Engineer: The target is uncharacterized protein MJ0448 from Methanocaldococcus jannaschii: MIKILVDNTAYKKFFAQHGFSALIEINNKRILFDAGQNSITLRENLRLFNEKEGFDYIVLSHGHYDHCDGLKYVIENDLINGKVIAHKDAFLDKYAGNRYIGIDEEIKEYLLKKADLEIIEEPYKIDKDIIVSGYVPREYEYEMEEFQCIKDGKRVKDEVNDDMFLIAKGILITGCSHSGIINVVEYGKKLSEIKGVLGGFHLVGVSDNYLNRIVDYFKSQDFWIMPMHCTGFKALTKLSQLNNFVYGHVGKIIGI

The starting nanobody binder, numbered sequentially along its chain, is: QVQLVESGGGMVQPGGSLRLSCAASGFTFSDYRMSWVRRAPGKGPEWVSTISWSGGSTSYADSVKGRFTISRDNAKNTLYLQMNSLKPEDTALYYCARDETWYESYFDYWGQGTQVTVSS

Co-folded model of the target and the binder:
Amino acid sequence: MIKILVDNTAYKKFFAQHGFSALIEINNKRILFDAGQNSITLRENLRLFNEKEGFDYIVLSHGHYDHCDGLKYVIENDLINGKVIAHKDAFLDKYAGNRYIGIDEEIKEYLLKKADLEIIEEPYKIDKDIIVSGYVPREYEYEMEEFQCIKDGKRVKDEVNDDMFLIAKGILITGCSHSGIINVVEYGKKLSEIKGVLGGFHLVGVSDNYLNRIVDYFKSQDFWIMPMHCTGFKALTKLSQLNNFVYGHVGKIIGI
Amino acid sequence: QVQLVESGGGMVQPGGSLRLSCAASGFTFSDYRMSWVRRAPGKGPEWVSTISWSGGSTSYADSVKGRFTISRDNAKNTLYLQMNSLKPEDTALYYCARDETWYESYFDYWGQGTQVTVSS
């Protein structure tokens, strides 16, 4: 079962916020995929789902604040029962233009010093039904927002090599797809059969040519799509016309 | 009810300094990124600076980098902006804002602002 905990859109009683988080419950494992941007939204949406238990795994899709800083709640309430899985670049100081967009320093310090942190670059199996991608190869052209990070005291281009996804029983879950959504899905197909794709496709601000290519790509696929978070309104208006489109929001529950 | 109340503005000569304060209430201040935004006469809003919820990470517009310092005291629910080496182009109404997103420049709550005037 997959529950959408944080998204820019919410249904009825739930709280919307810029960010992403999903709870995956499979094979007696509780996995938190991203945590949104703050404690109060994650806490309140978990409460509204009547979710009280800690997490056996936490997976960070990448090191941006709107995916990670909700971990403040998780850490302060001792809800980490097992491993935190991330790519090493998730912990870089990250920027969009001049704006800091990386993980809060207190969360970074906790994860690096106190958590049972599993740093990955290659695919990582949690079990036979659950795979975390690791680094996503960039084999297809894509458009990405210009990001920067600090390496060796210098501001350099950030290719977001820490962008990762999770597959649970053929459902691909992505945070923002900063490696390009076609690269995410095509790499996912090498790791598992794909029945559905959900999360942020990061199509806000892309060219019309690229957006049309994405629409055509998904039109030809035999799995459903649930684009959310950073996908953007213009992209949603086009993707929503596809026969395999599913409307996503906080409060959504996906059976698996 | 969310409230943000700015103070500490005034008149100052070029090269001078001011410290702005923003008192926050009606929400858990330590859960939010905070920003300073300014509006010069006849202009739209301009982002100045942002601070992470713990205060450990800060960012600045190019126009103020090296001169302005953002800080916060989560125990006092207060945001600060130390402004040094002030220039006439820093003349503006300065707002304290809750900062929700980096690519849409959305600020969901604003104060009334505090006026900073830099003139000889």

Analyst: All structures and binding effects here come from computation rather than measurement.

Engineer: If the binder takes S30F, R33V, W102Q and F107D, what do you anticipate?

Analyst: A steep predicted decline, so the starting design remains our reference. Originally, binder Ser30 hydrogen-bonds to target Lys72, binder Arg33 bonds to target Tyr100's backbone, and binder Trp102 nestles against target Tyr65, Ala96, Arg99, Ile101 and Phe147. Binder Phe107 grazes target Arg99. The variant cannot be placed reliably; losing tryptophan's broad surface may hurt, but no substitution is isolated.

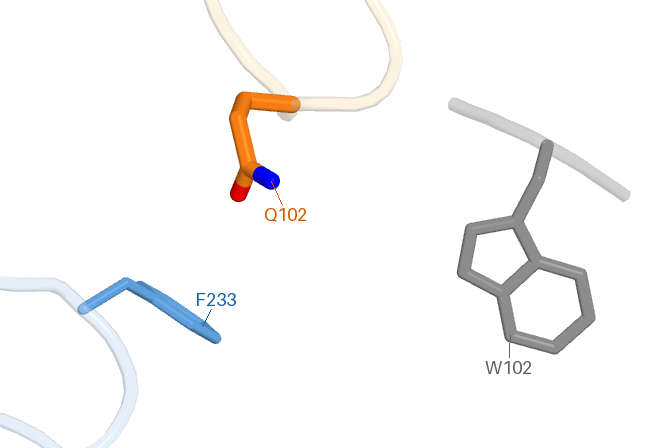
W102Q near target Phe233, with the old binder overlaid on the new pose, the old side chain gray, the new orange and the target blue. Each close-up shows one of several predicted models, with close polar atoms joined by dashes; a bond that most other predictions lack is treated as absent in the text.

Engineer: Do T28E, S30D, K65E and Y106G damage binding?

Analyst: They don't; predicted binding improves greatly, and all four carry forward. In CDR1, Glu28 gains packing against target Ile40 and a salt bridge to target Arg43, while Asp30 turns a hydrogen bond with target Lys72 into a salt bridge. Framework K65E removes a positive charge near target Arg155, and binder position 106 makes no lasting contact either way. Better charge matching plausibly explains the joint gain.

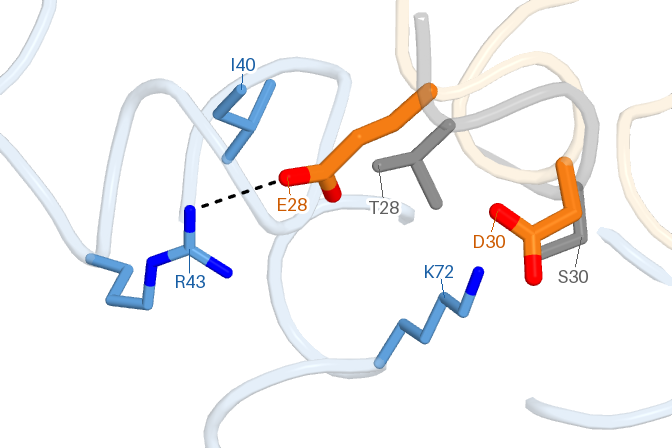
S30D and T28E with target Ile40, Arg43 and Lys72.

Engineer: Which way do D31Q and T58M shift affinity?

Analyst: Neither; predicted affinity is about level, and the reference stays. Binder Gln31 hydrogen-bonds to target Ser39, but binder positions 30 and 31 lose their salt bridges to target Lys72. In CDR2, Met58 gives up a faint contact with target Tyr100. New contacts, including binder Trp53 bonding to target Asp69, may compensate.

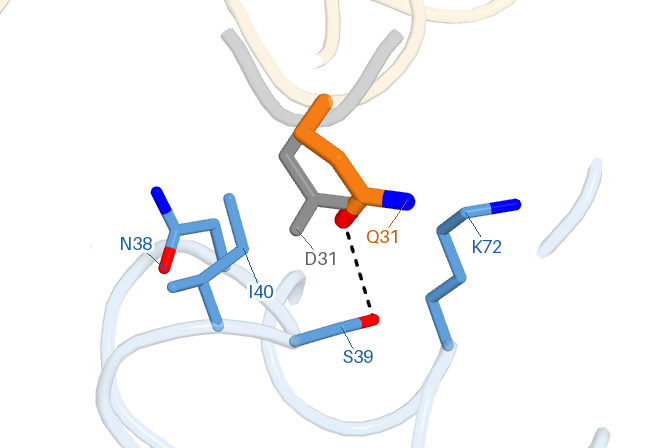
D31Q with target Asn38, Ser39, Ile40 and Lys72.

Engineer: Do E28Q and T50D make it bind better?

Analyst: No, it is predicted to bind worse, so neither is kept. Neutral binder Gln28 loses the salt bridge to target Arg43 and most packing against target Ile40. CDR2's Asp50, like the threonine, only brushes target Arg99. The lost bridge is a plausible cause, though Asp50 may contribute.

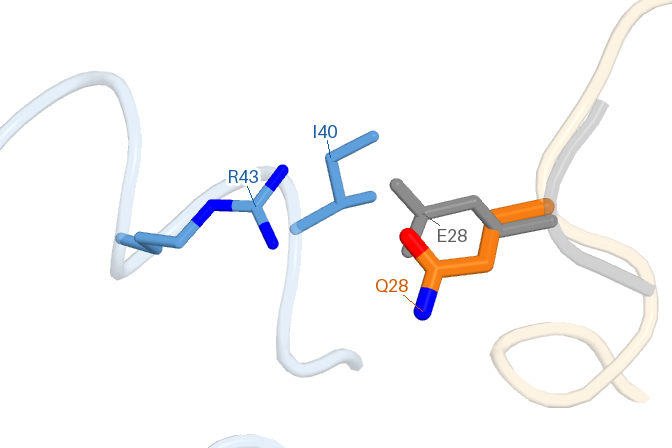
E28Q with target Ile40 and Arg43.

Engineer: Does W53Y disrupt association?

Analyst: Yes, slightly, in the prediction, so tryptophan stays. This CDR2 tyrosine still rests against target Asp69, Lys72, Asp104 and Ile107, but loses target Glu106. The larger ring probably covers this patch better.

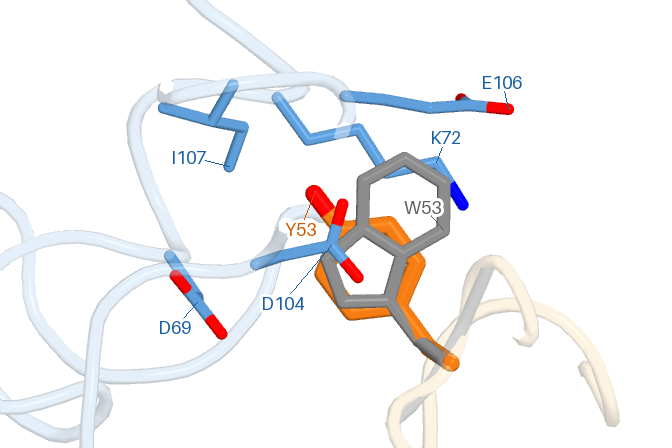
W53Y with target Asp69, Lys72, Asp104, Glu106 and Ile107.

Engineer: Were the binder to carry T50V and T58H, how would it fare?

Analyst: It is expected to beat the reference, and both carry forward. These CDR2 positions only skim target Arg99 and Tyr100, before and after. Nearby, binder Ser59 trades packing against target Arg99 for target Tyr95 and bonds to target Asn98's backbone. The benefit may be indirect, and neither substitution can take sole credit.

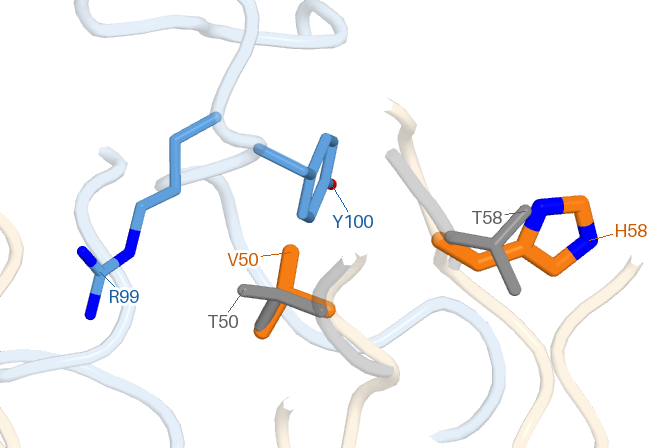
T50V and T58H with target Arg99 and Tyr100.

Engineer: What would you anticipate from H58Y, T101S, Y103H and S105H?

Analyst: Essentially no predicted change, so the reference holds. In CDR3, Ser101 still lies against target His18 but loses threonine's hydrogen bond to it. Binder His103 exchanges packing against target Val204 for a hydrogen bond to target Glu145, perhaps balancing the losses. Binder position 58 remains marginal, and 105 has no stable contact.

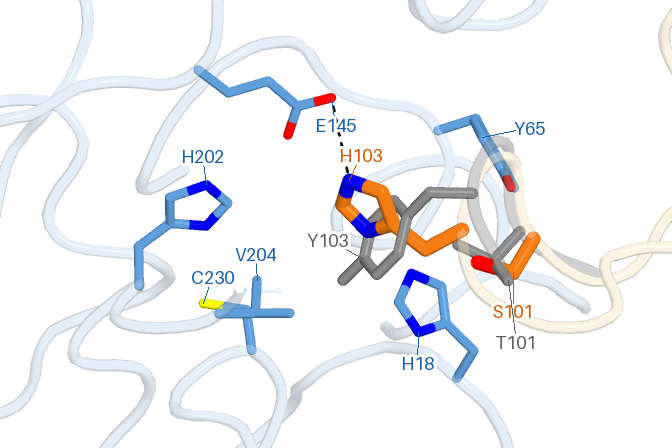
T101S and Y103H with target His18, Glu145 and Val204.

Engineer: Does Y103H alone damage binding?

Analyst: It doesn't; modelled binding is stable, and the reference is unchanged. Binder His103 again leaves target Val204 and bonds to target Glu145, apparently an even trade of nonpolar contact for polar.

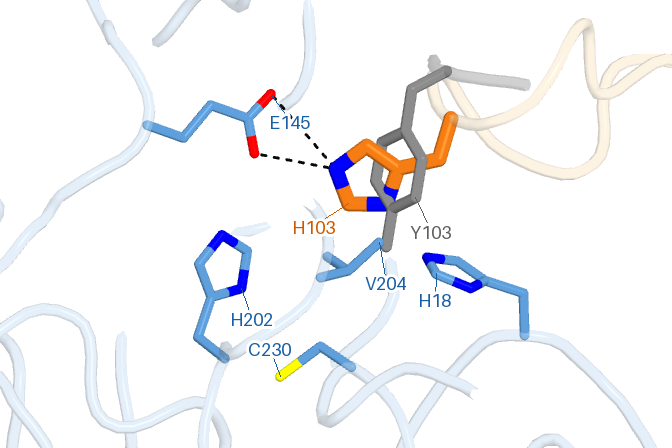
Y103H with target Glu145 and Val204.

Engineer: Where do T101S, Y103H and S105H together move affinity?

Analyst: In neither direction, as predicted, so none is adopted. Here binder Ser101 keeps the hydrogen bond to target His18, binder His103 only grazes its neighbours, including target Val204, and binder position 105 stays unengaged. The similar outcomes suggest these particular contacts are not decisive.

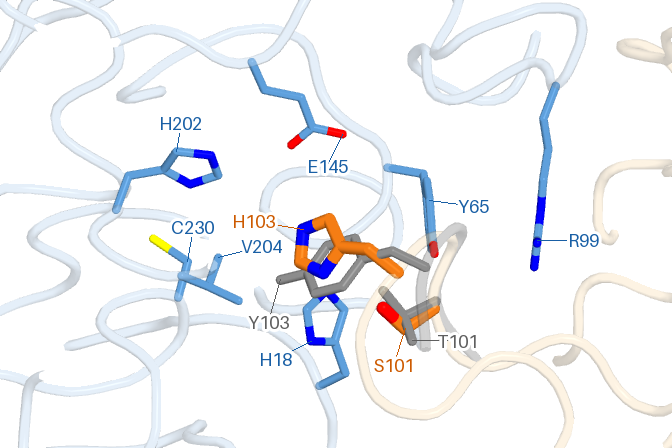
T101S and Y103H with target His18, Arg99, Glu145 and Val204.

Engineer: Does D31W improve binding?

Analyst: No, computed binding is worse, and aspartate stays. Binder Trp31 lies against target Ser39, Ile40, Arg43 and Lys72, but forfeits aspartate's hydrogen bonds to the target backbone. The salt bridges from binder positions 28, 30 and 31 also disappear, suggesting that the bulky ring unsettles this polar network.

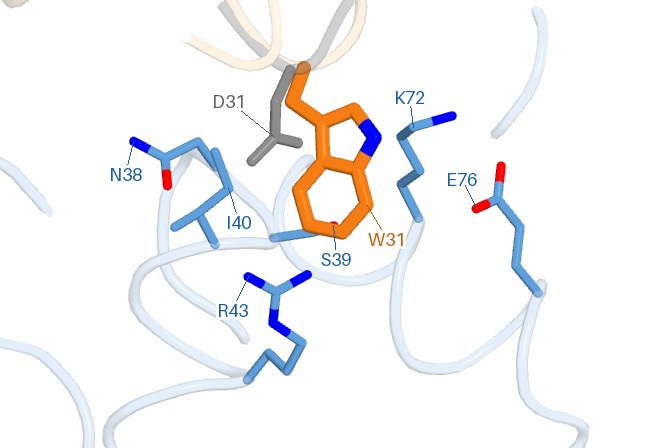
D31W with target Ser39, Ile40, Arg43 and Lys72.

Engineer: Do Y32H, H58Y and S105Y disrupt association?

Analyst: No, predicted association is slightly stronger, making this variant the reference. CDR1's His32 brushes target Asn38, where tyrosine also brushed target Gln17 and Ile40. Binder position 58 still skims target Tyr100, and binder Tyr105 finds no steady partner. These contacts don't explain the gain.

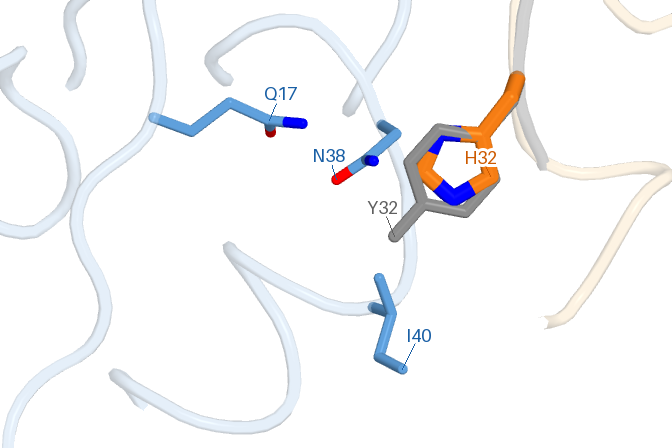
Y32H with target Gln17, Asn38 and Ile40.

Engineer: How would the binder fare with D31N?

Analyst: It is expected to do worse than the reference, so aspartate remains. Binder Asp31 hydrogen-bonds to the backbone of target Ser39 and Ile40. Asparagine bonds to target Ser39 and touches target Ile40 and Lys72, but lacks those backbone bonds. A carboxylate probably suits the backbone amides better, although the level result with D31Q and T58M suggests its loss can be offset.

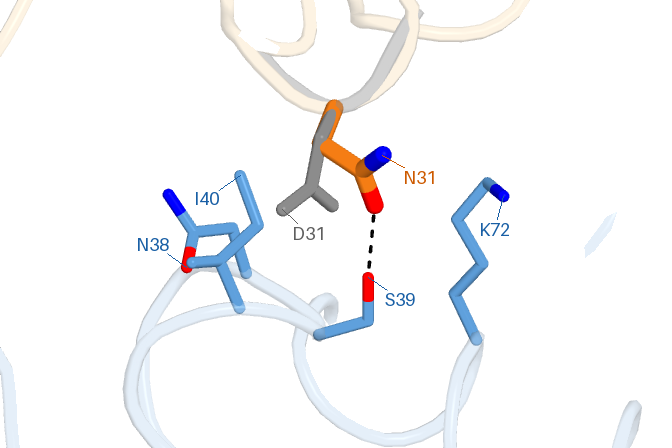
D31N with target Asn38, Ser39, Ile40 and Lys72.

Engineer: What do you expect from Y58M and E100D?

Analyst: A predicted decline, so neither is retained. CDR3's Glu100 rests against target His18 and bonds to its backbone. The shorter aspartate bonds to target Gln17 and Gln37 instead, keeping its own backbone bonds. Lost reach may be the cost, but binder Met58, still barely meeting target Tyr100, cannot be excluded.

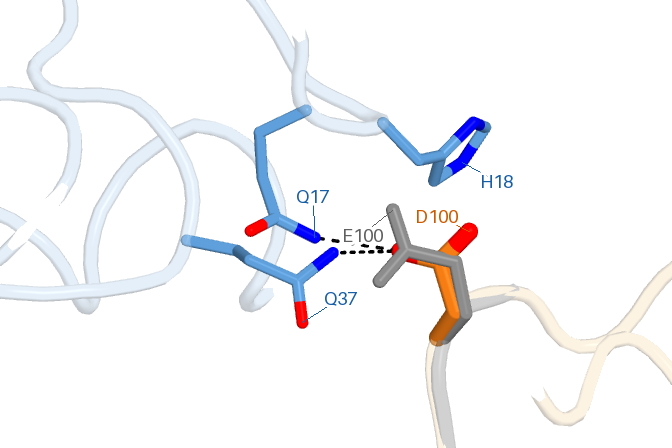
E100D with target Gln17, His18 and Gln37.

Engineer: Does Y103H damage binding in the current reference?

Analyst: It doesn't; predicted binding holds steady, and tyrosine stays. Binder Tyr103 contacts target His18 and Val204, whereas histidine hydrogen-bonds to target Glu145. Either ring seems acceptable.

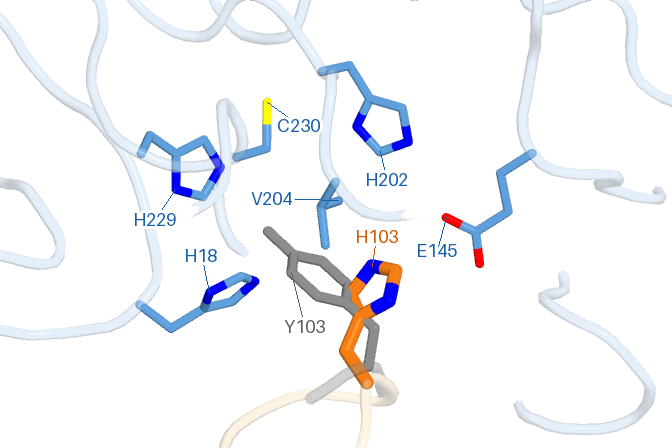
Y103H with target His18, Glu145 and Val204.

Engineer: Which design comes out best overall?

Analyst: The one carrying T28E, S30D, Y32H, T50V, T58Y, K65E, S105Y and Y106G. It is predicted to bind far better than the start, with a confidently modelled interface: QVQLVESGGGMVQPGGSLRLSCAASGFEFDDHRMSWVRRAPGKGPEWVSVISWSGGSYSYADSVEGRFTISRDNAKNTLYLQMNSLKPEDTALYYCARDETWYEYGFDYWGQGTQVTVSS

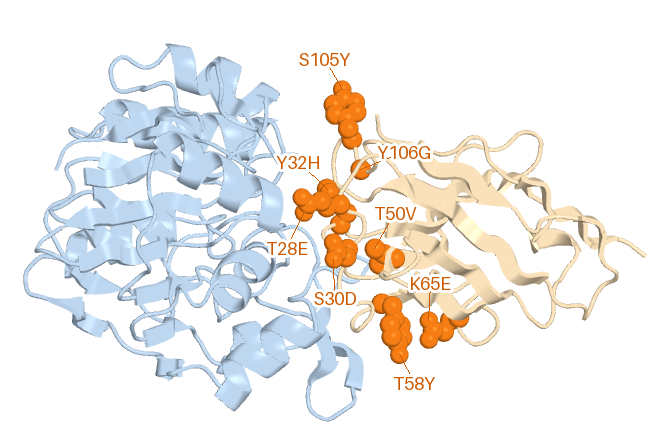
The final complex, with the target pale blue, the binder pale orange and side chains that differ from the start as orange spheres.

Engineer: What does this target want from a binder?

Analyst: The predictions favor an acidic CDR1, with Glu28 pairing with target Arg43 and Asp31 bonding to the backbone of target Ser39 and Ile40. Binder Asp30 and Glu65 arrive with the largest gain, though neither holds a steady final contact.

They also favor large aromatics: binder Trp53 across the patch around target Lys72 and Glu106, and probably binder Trp102 against target Tyr65 and Phe147. Binder Ser52 and Ser54, never varied, offer hydroxyls to target Asp104, while binder Asp99 pairs with target Arg99 and binder Glu100 reaches target His18. Binder position 103 accepts tyrosine or histidine.

In the binder, the predictions disfavor tryptophan or asparagine at 31 and, mildly, tyrosine at 53. Neutralizing Glu28, shortening Glu100 and replacing Trp102 also look risky, though each appears only alongside other substitutions.